Target, the sulfur reduction protein DsrE from Sulfolobales: MAKFLLVVKSQDQLNVNTAVNVAQGLKMMGAEDVKMVFLGPGITALNKKNDISQILSKASENLRKMSIKVYACEMAMKNYNVNRDDLIFFDEISRGADVIVKFANEGYTILTF

Starting nanobody: EVQLVESGGGVVQPGGSLRLSCAASGFTLSDYFTAWYRQAAGIERELIASIAMTGILNYVDSVKGRFTISRDNSENTMYLQMNSLRAEDTGLYYCARLAYDPSDKNYWGQGTLVTVSS

Co-folded model of the target and the binder:
């Protein structure tokens, strides 16, 4: 069954909202696994000091309940001055490239937003 | 009114089996993403098995090969057959209907307790 890694690299509200909706829709339609990684400008969507984070804040309960794991890119956090305490929601802080390679090797389909 | 009622919990020895039932009313099970969750003491509810809106079945790794989710559409009832039970399977088991639309709410049963003790 299909597995997906959603790479959120944009801080645009429409792209972030679309990524959240697609993640949930994929699980609802029977995807075996859906994971999300926030890297580059996309890390801003997890930063509680930025209004765009309201999208993930509102979705976080459902993402948890659907077991959609969320990865925050360590380098993106440094580049955008986002501390661990600023993250509204995450399961793991990792290097974004490591996340992408790992799950590509495990057969995940990569979608970017 | 949407309701989910779990039954079938109890005390069982390690290696034993139990079958949980989730009777649904106020909606048709096959129209929704429905699932079983498990909550151990002091831990958040975890998704363990699901029936997608497409009918596709999914399981977390810790229960694969031991648990089977199913439903009987004529009875509007979802089941969880639990075999080869372990102490770590002890917990409160909930069935749920999850919202696709963020403006809709999730629906939960009251839970049925499963205790695996030697």
């Amino acid at each position: 069954m299909a597995k997906f890694l959603l790479v959120v690299k944009s801080q645009d509200q429409l792209n972030v909202n679309t990524a959240v909706n697609v993640a949930q829709g994929l699980k609802m339609m029977g995807a075996e696994d859906v994971k999300m990684v926030f890297l580059g400008p996309g890390i801003t969507a997890l930063n509680k000091k930025n209004d765009i984070s309201q999208i993930l804040s509102k979705a976080s309960e459902n993402l948890r309940k659907m077991s959609i794991k969320v990865y925050a890119c360590e380098m993106a956090m440094k580049n955008y001055n986002v501390n661990r305490d600023d993250l509204i929601f995450f399961d793991e802080i990792s290097r974004g490239a490591d996340v992408i390679v790992k799950f590509a090797n495990e057969g995940y389909t990569i979608l970017t937003f | 009114e949407v309701q989910l009622v779990e039954s079938g919990g109890g005390v069982v020895q390690p290696g034993g089996s139990l079958r949980l039932s989730c009777a649904a009313s106020g909606f048709t099970l096959s129209d929704y993403f429905t699932a079983w969750y498990r909550q151990a003491a002091g831990i958040e509810r975890e998704l363990i098995a699901s029936i997608a809106m497409t009918g596709i079945l999914n399981y977390v790794d810790s229960v694969k090969g031991r648990f089977t989710i199913s439903r009987d559409n004529s009875e509007n009832t979802m089941y969880l057959q639990m075999n080869s039970l372990r102490a770590e399977d002890t917990g409160l088991y909930y069935c749920a209907r999850l919202a696709y639309d963020p403006s809709d709410k999730n629906y939960w049963g009251q839970g049925t307790l499963v205790t695996v003790s030697s």

The site comprised two helical stretches of the target, one bearing K27, M28 and M29, the other N62, K65 and M66, together with loop residues M1, G30 and E32. Its methionines offered nonpolar surface, and its backbone offered hydrogen-bond partners.

Each chain is numbered sequentially, rather than by an antibody scheme. Every mutant was made from, and compared with, the best nanobody so far, called the reference. All structures and outcomes were computed predictions, not laboratory measurements.

## Mutant 1: L29I, I56V, D101S, K105P

With L29I, I56V, D101S and K105P, the predicted binding outlook was strongly negative. Of the original residues, only I56 in CDR2 had steady contacts, with target M1 and G30. The mutant could not be placed reliably. Altered loop shape, perhaps from the CDR3 proline, was possible, but no mutation was isolated.

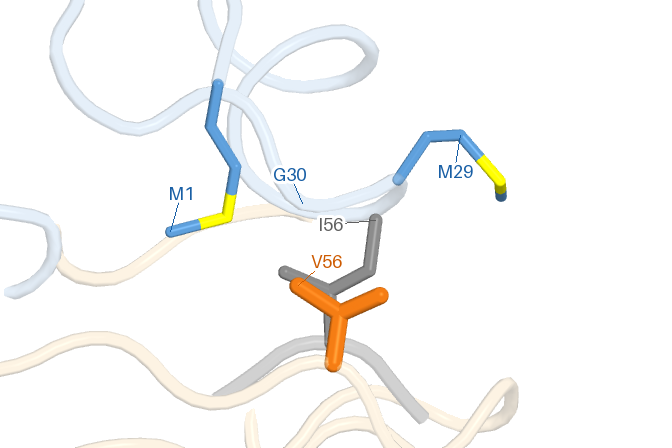
I56V overlaid on the reference pose near target M1, M29 and G30, with the old side chain gray, the new orange and target residues blue. Each close-up shows one of several predicted models, with close polar atoms joined by dashes; the text follows the consensus of the predictions, so the two can differ.

## Mutant 2: A52Y

In the A52Y mutant, modelled binding was far weaker than in the reference. The CDR2 alanine had rested against target M29, and tyrosine left no credible bound arrangement. The ring probably needed more room than this spot allowed.

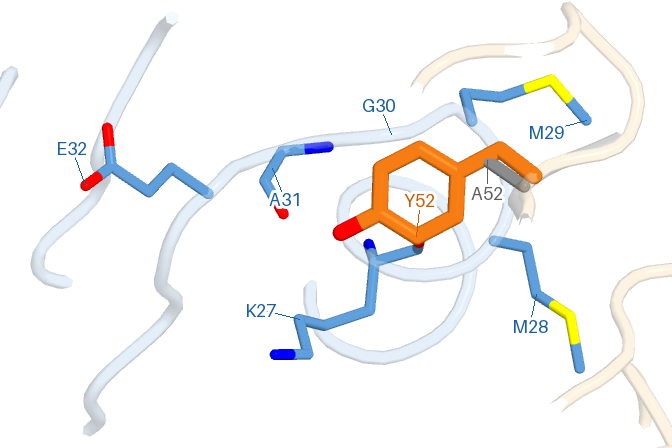
A52Y overlaid on the reference pose near target M28, M29 and G30.

## Mutant 3: T54E

T54E was worth a look because it severely impaired predicted binding. In CDR2, T54 had both touched target M29 and hydrogen-bonded to its backbone. With glutamate, placement became uncertain, suggesting that a longer, charged side chain could not replace threonine's short-reaching hydroxyl.

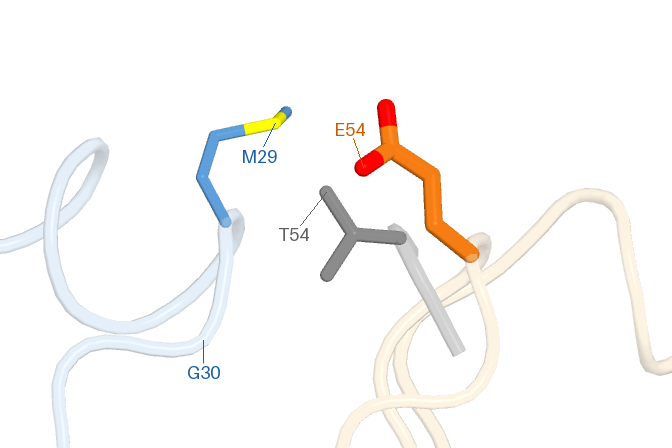
T54E overlaid on the reference pose near target M29 and G30.

## Mutant 4: I56Y

The I56Y mutant was predicted to be about as good a binder as the reference. Tyrosine lay against target M1 and G30 just as isoleucine had, so its extra bulk apparently added little. I56 was retained.

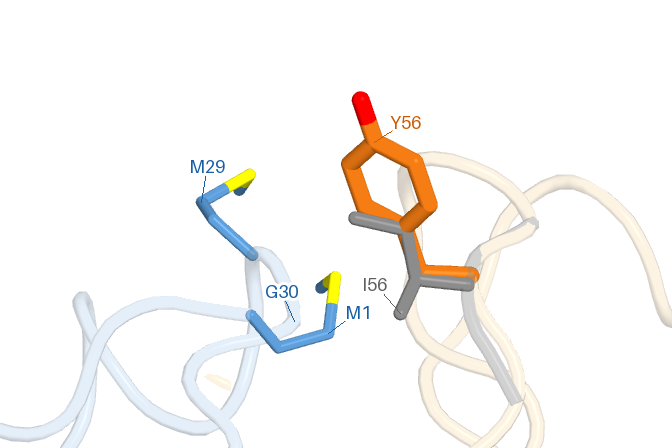
I56Y beside target M1, M29 and G30.

## Mutant 5: L98F

The binder with L98F was computed to outbind the reference. Leucine in CDR3 had contacted target M66, whereas phenylalanine reached both K65 and M66. The broader ring plausibly covered more of the methionine and of the lysine's hydrocarbon stem. This mutant became the reference.

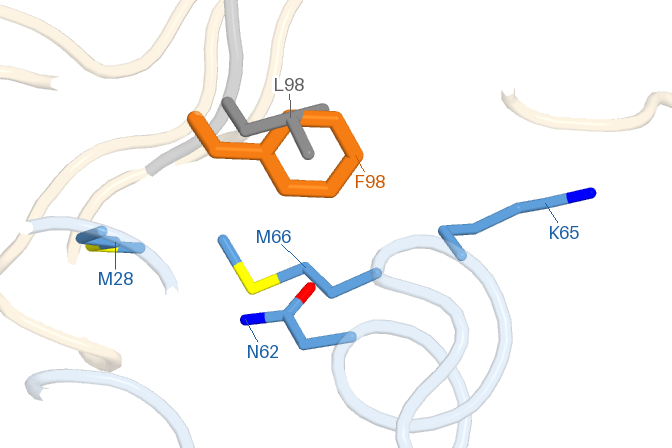
L98F beside target M28, N62, K65 and M66.

## Mutant 6: F33V, N58W, F98V, Y100M

For F33V, N58W, F98V and Y100M together, the computed outlook was very poor. The three aromatics of CDR1 and CDR3 had collectively covered target K27, M28, M29, K65 and M66, while binder N58 hydrogen-bonded to the backbone of target G30. No dependable complex emerged. Losing either the rings or that bond could have contributed.

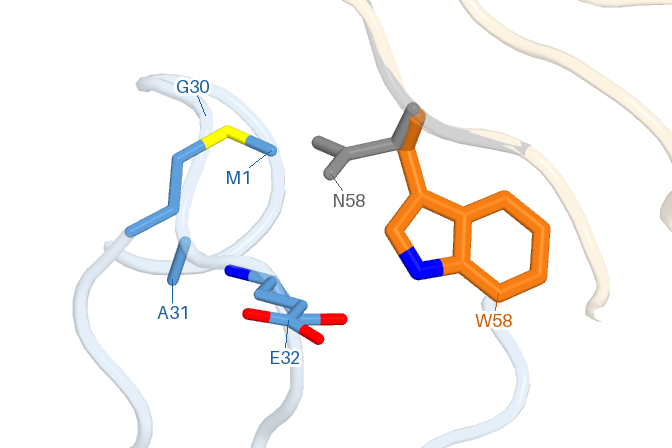
N58W overlaid on the reference pose near target M1, G30 and E32.

## Mutant 7: N58Y

In the N58Y mutant, predicted binding was weaker than in the reference. The CDR2 asparagine's hydrogen bond to the backbone of target G30 disappeared, and tyrosine only grazed target E32. A short amide seemed better matched to the nearby backbone.

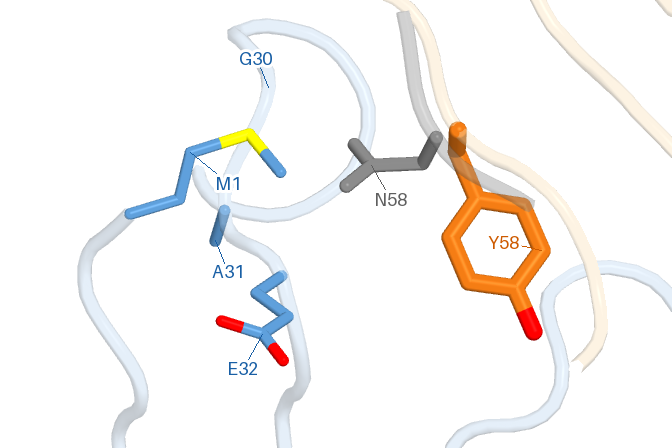
N58Y beside target M1, G30 and E32.

## Mutant 8: N106W

N106W was instructive because it hardly moved predicted binding. Tryptophan preserved this CDR3 position's hydrogen bond to target N62 and added contacts with target K65 and M66. Meanwhile, binder F98 exchanged target K65 for M28 and N62. Packing was apparently redistributed without net benefit, and N106 stayed.

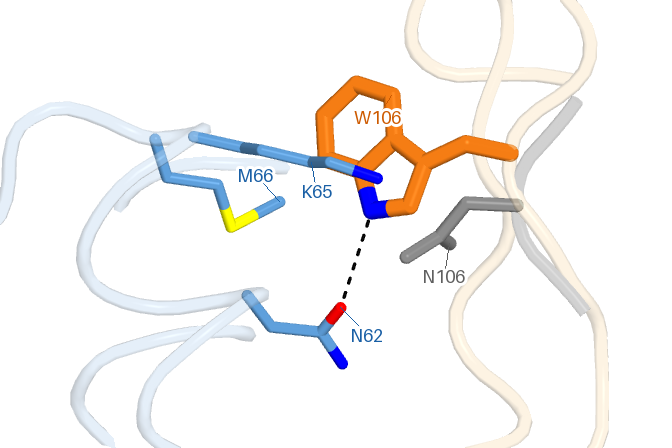
N106W beside target N62, K65 and M66.

## Mutant 9: A52Y

A52Y, now alongside F98, gave a far worse predicted binder than the reference. Alanine's contact with target M29 again gave way to an uncertain placement, so the gain in CDR3 did not offset the presumed crowding in CDR2.

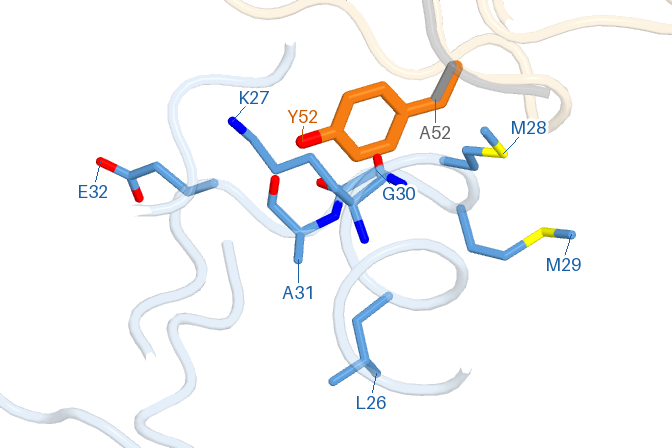
A52Y overlaid on the reference pose near target residues L26 through E32.

## Mutant 10: I56Q

The binder with I56Q roughly matched the reference in modelled binding. Glutamine still met target M1 and G30. Together with the tyrosine result, this suggested a position tolerant of both size and polarity. The mutation was not kept.

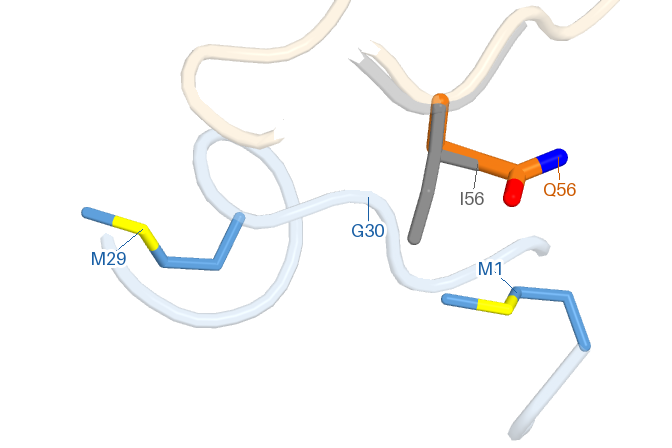
I56Q beside target M1, M29 and G30.

## Mutant 11: N106Y

The predicted binding outlook for N106Y was negative. Tyrosine leaned on target E61 instead of hydrogen-bonding to target N62, and binder Y100 lost contact with target M29. Since the larger tryptophan had kept the bond and been tolerated, the missing bond was a likelier cause than bulk.

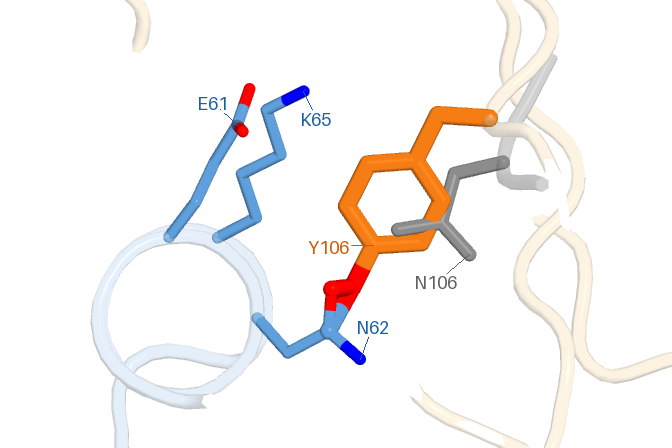
N106Y beside target E61, N62 and K65.

## Mutant 12: M53I, I56P, N58T, Y100D

With M53I, I56P, N58T and Y100D, computed binding was weaker than in the reference. Binder I53 kept its backbone hydrogen bond to target M28, and P56 still met target M1 and G30. However, T58 lacked the bond to target G30 and merely brushed target M1. Binder D100 scarcely reached target M28, where tyrosine had covered both M28 and M29. Those losses were plausible causes, though not separable here.

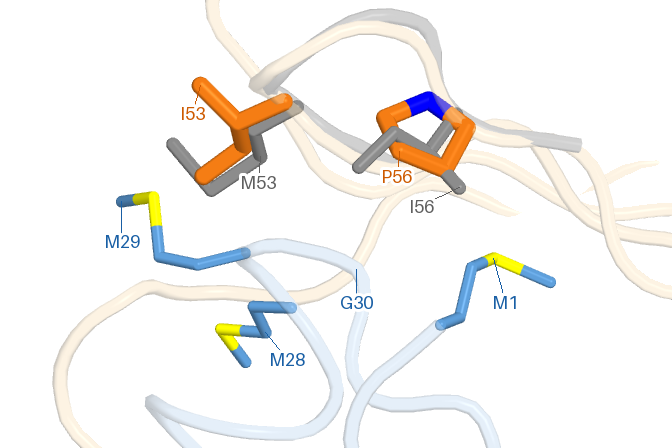
M53I and I56P beside target M1, M28, M29 and G30.

## Mutant 13: M53I

M53I alone deserved attention because it improved predicted binding. This CDR2 residue kept its backbone-to-backbone hydrogen bond with target M28 and its contact with target M29, but stopped packing against M28. The contacts did not explain the gain. The result did suggest that the previous mutant's loss arose among its other mutations. M53I joined L98F in the reference.

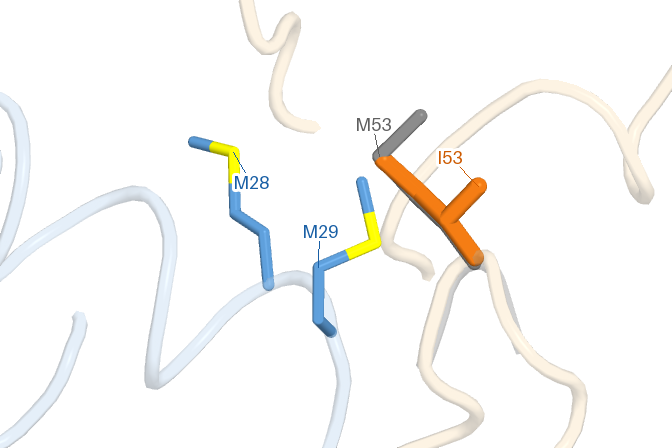
M53I beside target M28 and M29.

## Mutant 14: D31S, F33W, Y100L, K105R

D31S, F33W, Y100L and K105R together gave a better predicted binder than the reference. In CDR1, W33 contacted target M28 and M66, where phenylalanine had met K27 and M28. In CDR3, L100 retained target M28 but lost G25, and F98 gained target N62. Binder positions 31 and 105 had no persistent contacts before or after.

A broad indole spanning methionines from both helices could have helped, but no mutation could be credited individually. All four entered the reference.

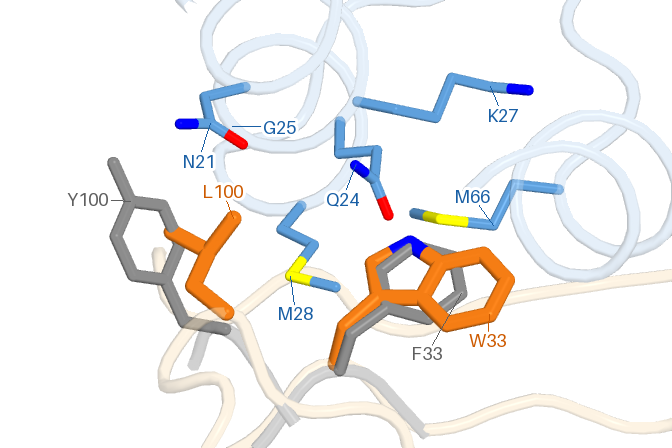
Y100L and F33W beside target G25, K27, M28 and M66.

## Mutant 15: A52F, I56V, A99L, L100F

The binder with A52F, I56V, A99L and L100F was predicted to underperform the reference badly. Previously, A52 had met target M29, I56 target M1 and G30, and L100 target M28, which binder A99 only skimmed. The mutant had no trustworthy placement. A ring at position 52 was suspect, given A52Y, although the other mutations could also have hurt.

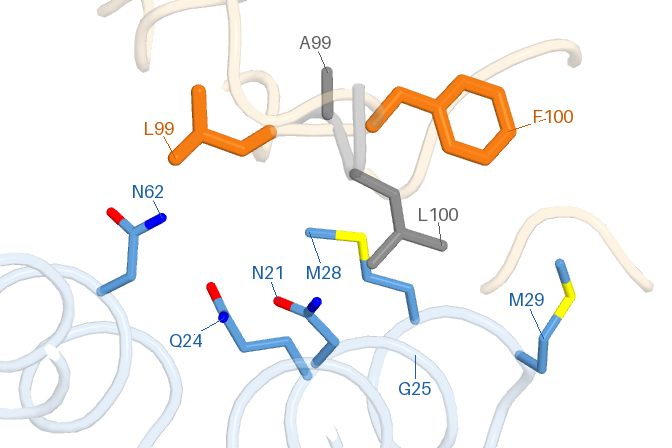
L100F and A99L overlaid on the reference pose near target G25, M28 and M29.

## Mutant 16: A52D

For A52D, the computed binding outlook was strongly negative. Replacing the methyl group that lay against target M29 left the complex poorly defined. Aspartate is smaller than tyrosine but larger than alanine, so crowding remained plausible, perhaps compounded by burying a charge.

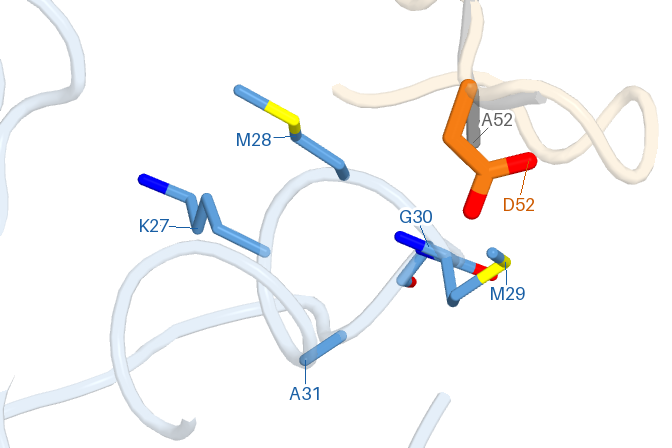
A52D overlaid on the reference pose near target M28, M29 and G30.

## The final design

Mutant 14 was best overall, carrying D31S, F33W, M53I, L98F, Y100L and K105R. Its predicted binding was far better than the starting nanobody's, although its interface was modelled with only moderate confidence.

Final sequence: EVQLVESGGGVVQPGGSLRLSCAASGFTLSSYWTAWYRQAAGIERELIASIAITGILNYVDSVKGRFTISRDNSENTMYLQMNSLRAEDTGLYYCARFALDPSDRNYWGQGTLVTVSS

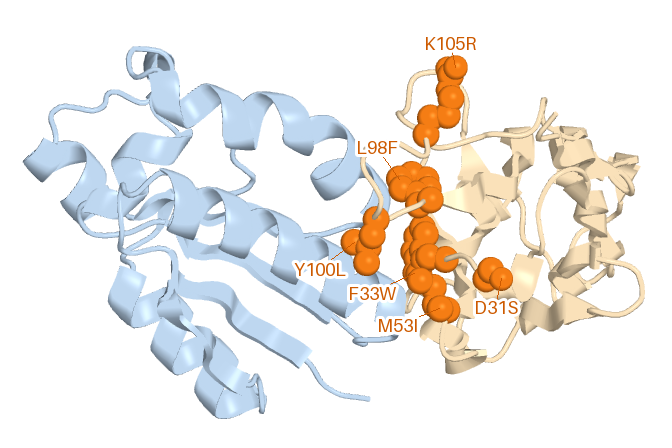
The final complex, with the target pale blue, the binder pale orange and side chains that differ from the start as orange spheres.

## What this target wanted

The predictions favored nonpolar cover for target M28, M29 and M66: phenylalanine at binder position 98, isoleucine at 53 and, within a jointly tested set, tryptophan at 33 and leucine at 100. Framework residues Y37, L47 and W108 also supported the interface at target K65 and M66, but were never varied.

They also favored retaining hydrogen bonds from the binder's position 53 backbone, T54 and N58 to the backbone of target M28, M29 and G30, respectively, and from N106 to target N62. Binder position 56 tolerated varied side chains, whereas 52 did best as alanine. The changes to avoid were bulk or negative charge at 52, glutamate at 54, and replacements at 58 or 106 that surrendered their hydrogen bonds.